# Fitting a minibinder to a Streptomyces SUKH-4 immunity protein

How do you grip a surface where acidic side chains lie among aromatic and aliphatic ones? Covering a greasy group releases water favorably, but covering a carboxylate takes away water that it would rather keep. That is the problem at our site on the SUKH-4 immunity protein from Streptomyces.

Here is the target sequence, possibly one domain of the protein: MSPKLTYAIQSLKGLRNDPARRFLGDVGLPADNLLFGFAEPIARQVEAYGSEREFIRVGESGDDEEFCVDIDTGEVVCINLADASVWHVSESPEKFLACLEEFTSRYPYGESASELEDREVMANTLKEALLAIDATVFDEDPGYWYTILGDVAIGDYSEE

And here is our starting minibinder, 93 residues long: MSKRRLSPEEFDRRVRGRIRRAGLGKLPDDDKQAFVDVVRELQDSDLDDLDDDDFEELLPRLSEVVPPEIRGNPGLYEAARSAFEIVRRVRRR

The two are predicted to dock like this:
């Protein structure tokens, strides 16, 4: 739905995962999305789960969070720059895009006056849709998408 | 009227998610749990409508249970505000 921006191949040079590099170069990620801000690639090296992992930033969320791609596996993570913590987001950039589009296609999540129970139904329906796209999105508990579902459930993405 | 509440398990998950999102995810589990327990006292309270005064009372209590090195961390305020909003919106008034 939203316009996508591709990444210049030279800026993805350190991304060893072929499917991820081709997807980002040929298809890209959203230019404008509720959850994702397009950003210039930057190399990131962060310790996660007892080992050092290398990433390339592809986007941002707010001031302190960056979406990054693992250069070997193609996993999409969110890195919080305040403490260098790493959240699993999606198995691949392709599945990440599909999840972003699924989230956005359902926006807005109710009106301001909607009952809380209705918003919990919307959050649960979104949960099922995300799992159908990417079975890994809830491997961490609580994880990235879990907090987004919680935001839906309390009205953060309702029509204002 | 009785106030709506999240189950203990759901509450823990949501507050821990906010701690993590605020850049405090590397806190030891005991410290995260202490944070959660303070916020749960607010969910369990008899207060009718939560307002900024209730938040201003919550924040020092959270500061007391976190390690001293976190007390000046901007993430503490962010986590506290986010957790407060979960309680306020779930209880709806």

Every complex we discuss is a model, and every binding outcome is a prediction rather than a measurement. Each variant is built on the best design so far, which we call the baseline. Substitutions are always in the binder.

## 1. R89K

With R89K installed in helix 4, the design is predicted to be a superior binder. Arginine lies against target I154, hydrogen-bonds to its backbone and forms a salt bridge with target D156. Lysine keeps the packing and the bridge, so the hydrogen bond looks dispensable. Contacts also shift along binder helix 1, but none clearly explains the gain. We carry K89 forward.

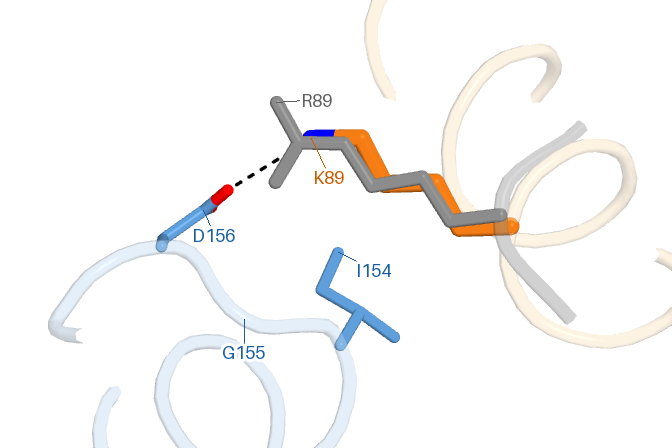
R89K beside target I154 and D156, with the old side chain in gray, the new one in orange and target residues in blue. Dashes in these pictures mark polar contacts in a single prediction; the text goes by what most predictions agree on, which may be fewer bonds.

## 2. R20H

Next to the baseline, the R20H variant is predicted to bind better. From helix 1, arginine reaches the backbone of target V86 and P142. Histidine hydrogen-bonds to target S85 instead, and both side chains rest against target W87. Perhaps a compact ring meets that tryptophan with less flexibility to give up. H20 joins the baseline.

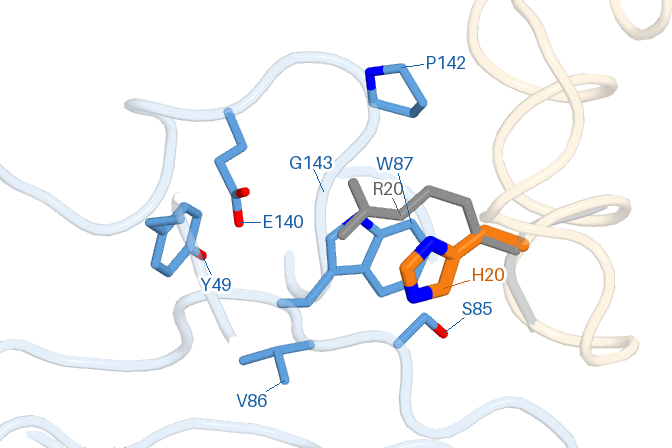
R20H with target S85, V86, W87 and P142.

## 3. R16E

Carrying R16E, the binder is expected to bind much like the baseline. This helix 1 position touches target P142 before and after the charge reversal, which suggests that the contact cares little about charge. The baseline stands.

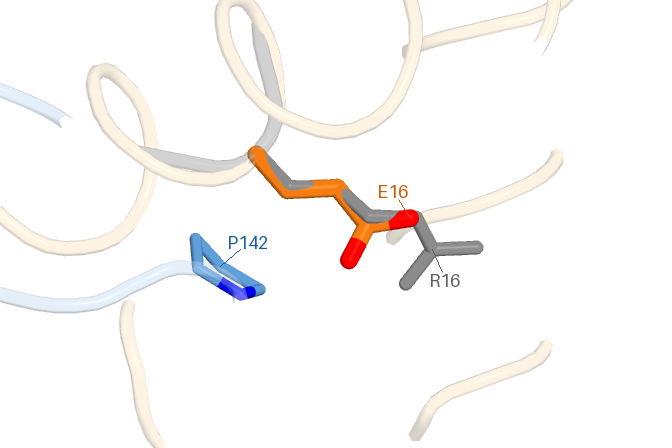
R16E next to target P142.

## 4. R13V

If the binder undergoes R13V, its complex is predicted to form far less readily. Valine still meets target D141, P142 and Y146 from helix 1, but it cannot reproduce arginine's salt bridge to D141. Since the packing partners survive, the missing charge pair is our likeliest explanation. We keep R13.

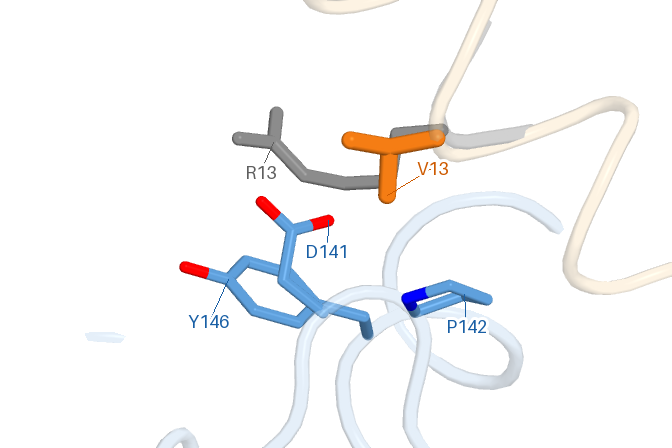
R13V facing target D141, P142 and Y146.

## 5. R13I, R21Y and R93L

With R13I, R21Y and R93L installed together, we get a far inferior binder in the prediction. In the baseline, binder R13 and R21 pair with target D141 and D151, respectively, while the terminal R93 touches target L116 and hydrogen-bonds to the backbone of target S114. The variant cannot be placed reliably on the target, so we have no new contacts to read. Removing salt bridges plausibly hurts, but we cannot apportion blame, and we keep none of these substitutions.

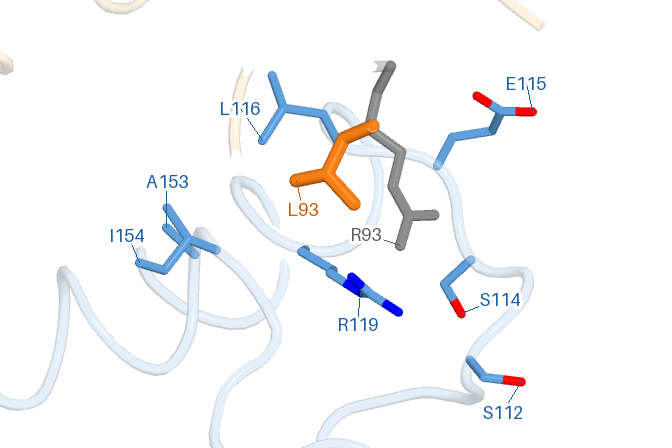
R93L near target S114, L116 and R119.

## 6. V90L

Compared with the baseline, the V90L variant binds about equally well in the model. Valine in helix 4 grazes target L116 and I154, and leucine grazes only L116. So light a contact apparently gains little from an extra carbon. V90 stays.

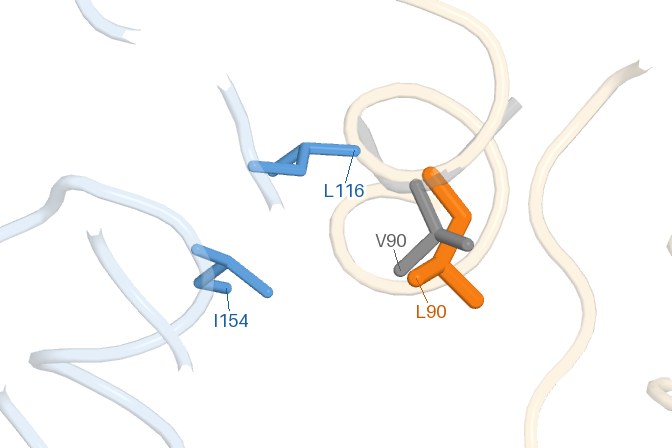
V90L with target L116 and I154.

## 7. L24K

Carrying L24K, the binder is predicted to bind far worse than the baseline. This loop leucine only brushes target D83, and you might think a lysine would welcome that acid. Yet the variant has no trustworthy docked arrangement. Leucine may support the binder's own loop, though the contacts cannot tell us. We retain it.

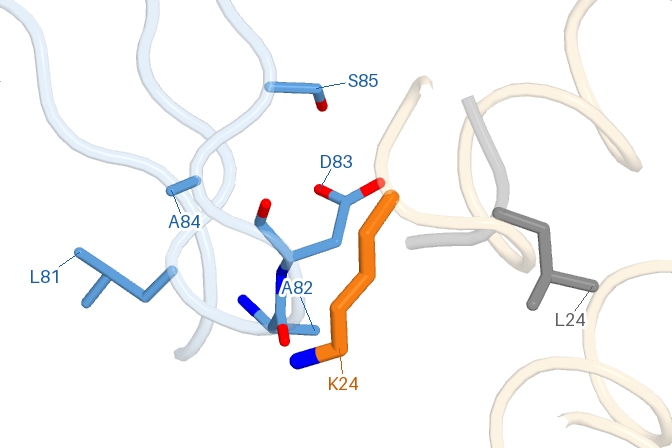
L24K, overlaid on the earlier design's pose, beside target residues L81 through S85.

## 8. R14Q, R16H and Q33R

If we make R14Q, R16H and Q33R together, the complex is expected to form more readily. In helix 1, position 14 trades a salt bridge with target E120 for a hydrogen bond to the backbone of target Y146, while staying against target G150. H16 keeps the contact with target P142, and position 33, in helix 2, has no lasting target partner either way.

Now notice the binder's N-terminal loop. K3 takes over the bridge to E120, and both K3 and L6 settle against target L116. Meanwhile, binder E9 no longer sits close to the like-charged target D141, and binder H20 loses its bond to target S85. We cannot credit any one substitution, and all three enter the baseline.

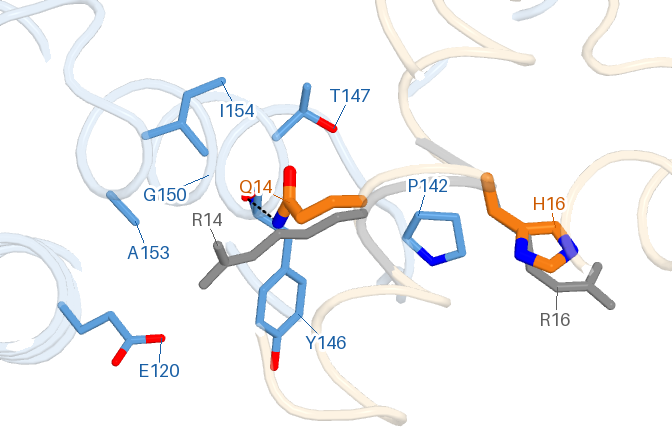
R14Q and R16H with target E120, P142, Y146 and G150.

## 9. Q14M

With Q14M in place, we have a far inferior predicted binder. Methionine touches target G150 and I154, but lacks the amide that bonds to the backbone of target Y146. Binder K3 and L6 also let go, and binder E10 comes near the like-charged target E120. The added nonpolar contact seems a poor exchange, so Q14 remains.

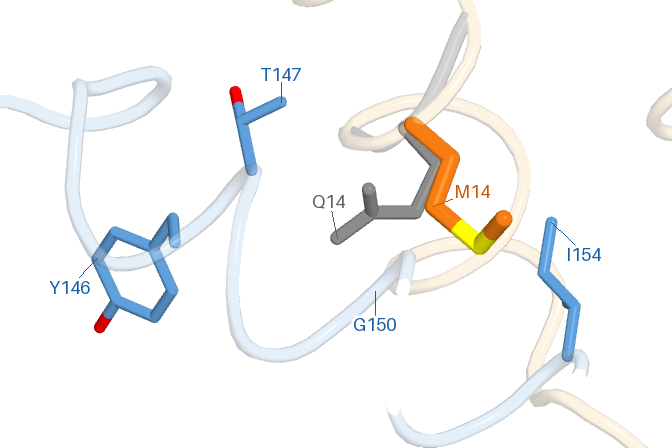
Q14M among target Y146, G150 and I154.

## 10. R5I

Set against the baseline, the R5I variant is computed to bind worse. Either residue merely skims target L116 from the N-terminal loop. The effect may be indirect, because nearby binder K3 loses its hold on target L116 and E120. We stay with R5.

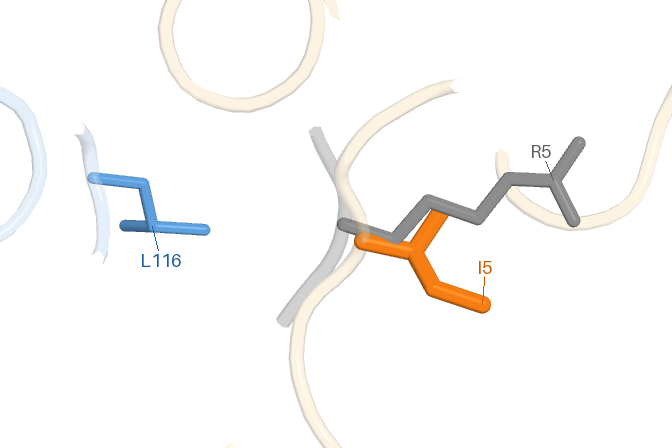
R5I beside target L116.

## 11. R4F

Carrying R4F, the binder falls far below the baseline in predicted binding. Phenylalanine might seem a natural partner for target L116, but like arginine it hardly reaches it. Binder K3 and L6 both leave L116, and the bridge to target E120 goes too. We can infer that the substitution disturbs how this loop sits, and we keep R4.

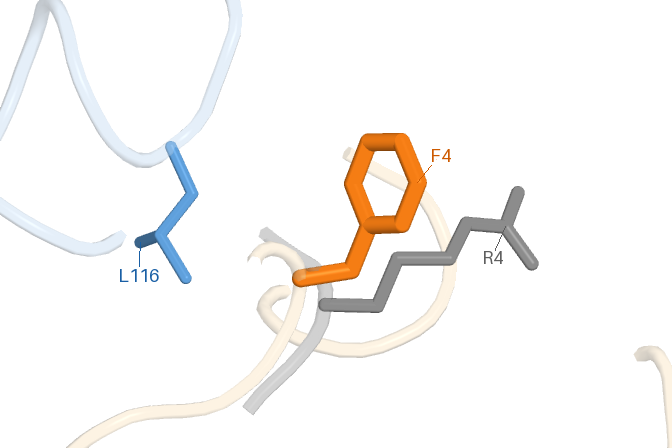
R4F near target L116.

## 12. R93V

If the binder undergoes R93V, the modeled complex forms about as readily. The terminal arginine now only brushes target S112 and E115, and valine makes similarly faint contact along S112 through E115. There seems little to win or lose here, and the baseline is unchanged.

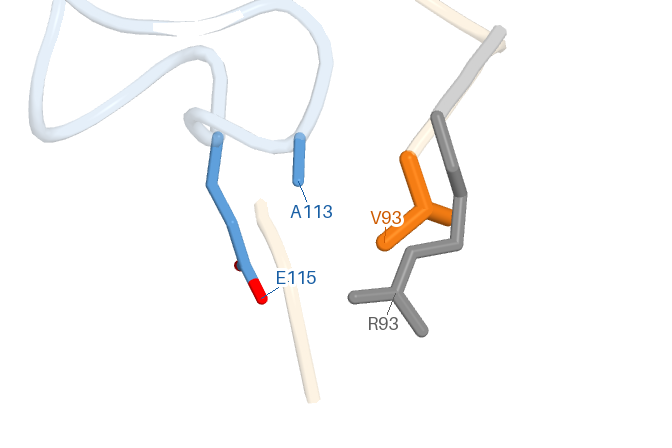
R93V with target A113 and E115.

## 13. I86F

With I86F installed in helix 4, the design is expected to be an inferior binder. Both side chains lean on target I154. New salt bridges appear, from binder R4 to target E120 and from binder R21 to target E65, but binder K3 loses its bridge and, with L6, leaves target L116. The bulkier ring may shift the binder's seating. I86 stays.

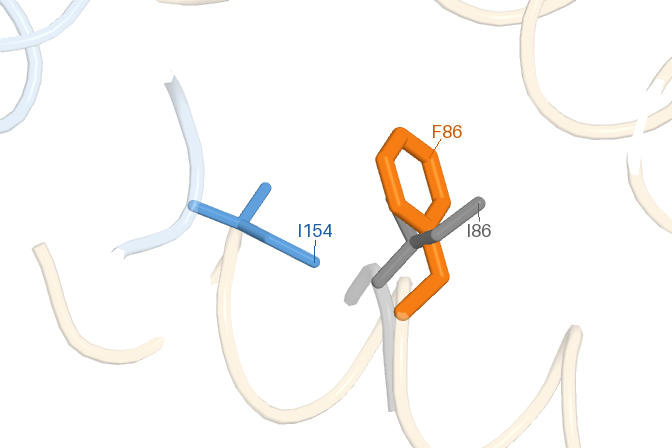
I86F against target I154.

## 14. R93K

Next to the baseline, the R93K variant is predicted to bind about equally well. Lysine preserves the charge but gives up arginine's glancing contacts with target S112 and E115, again suggesting that the terminus contributes little. We leave R93 in place.

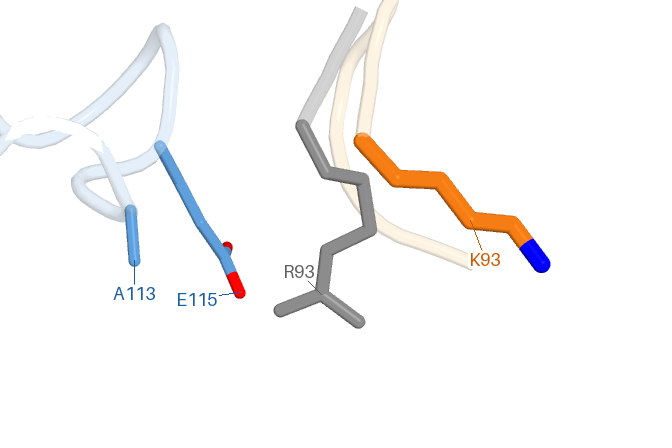
R93K near target A113 and E115.

## 15. R13D

Carrying R13D, the binder binds far worse than the baseline in the prediction. The salt bridge to target D141 becomes a meeting of like charges, and the packing against target D141, P142 and Y146 disappears. Binder K3 and L6 disengage as well, and new hydrogen bonds from binder H20 to target S85 and W87 evidently do not compensate. As with valine, the result points to a need for positive charge here. We keep R13.

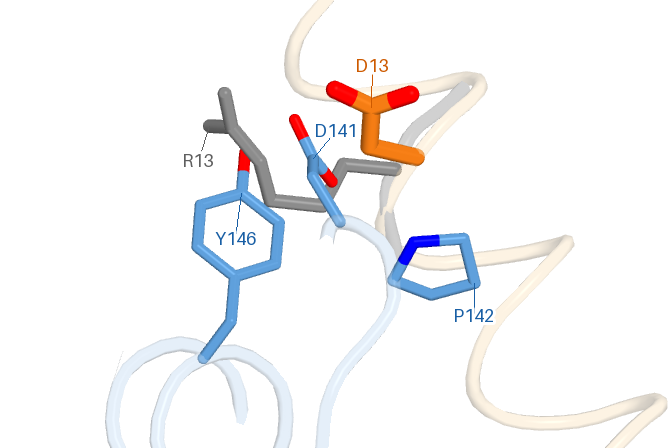
R13D facing target D141, P142 and Y146.

## 16. G17W

If the binder undergoes G17W, its complex is predicted to form far less readily. Glycine in helix 1 lightly touches target W87, P142 and T147. Tryptophan hydrogen-bonds to target D141 and presses against P142, Y146 and T147, but binder R13 loses its own packing on that patch. The large ring probably crowds out a more valuable neighbor, and G17 remains.

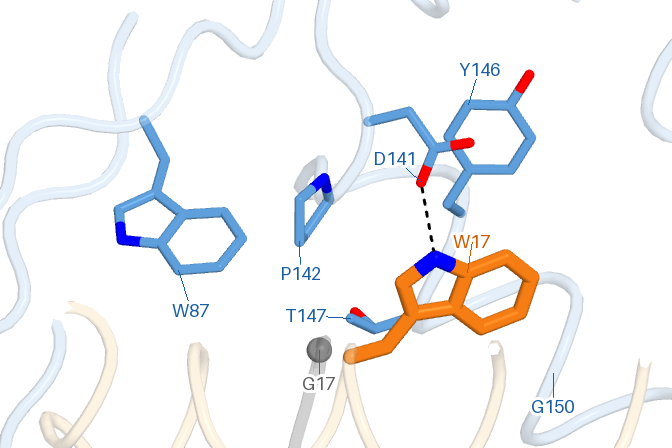
G17W among target D141, P142, Y146 and T147.

## What this target wants

Our best design comes from variant 8. It carries R14Q, R16H, R20H, Q33R and R89K, has a confidently modeled interface, and is predicted to bind far better than the start.

Here is its sequence: MSKRRLSPEEFDRQVHGRIHRAGLGKLPDDDKRAFVDVVRELQDSDLDDLDDDDFEELLPRLSEVVPPEIRGNPGLYEAARSAFEIVRKVRRR

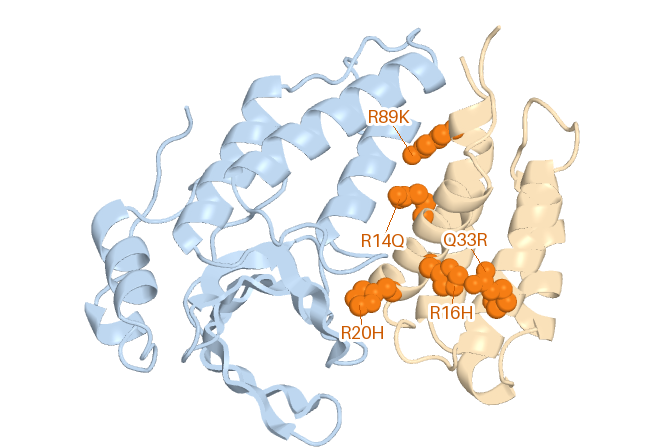
The final complex, with the target in pale blue, the binder in pale orange and side chains that differ from the start as orange spheres.

The predictions favor a binder whose helix 1 answers the target's acids with positive charge: R13 for target D141, and R18 and R21 for target D151. Among those arginines, they favor an amide at 14 for the backbone of target Y146, glycine's small size at 17, and histidine at 20 against target W87. In the following loop, they prefer leucine to lysine at 24, beside binder G25 and K26, which hydrogen-bond to target D83.

On helix 4, the models favor isoleucine at 86 against target I154 and lysine at 89 paired with target D156. At the N-terminus, they favor K3 bridging to target E120 and joining L6 on target L116. Binder positions 16, 90 and 93 tolerate the single substitutions tried.

What the predictions discourage is removing or reversing the charge at 13, replacing the amide at 14 with methionine, adding aromatic bulk at 17 or 86, and putting hydrophobic residues at 4 or 5. Several of these cost contacts elsewhere in the binder, so judge each new side chain by what its neighbors lose as well as by what it touches.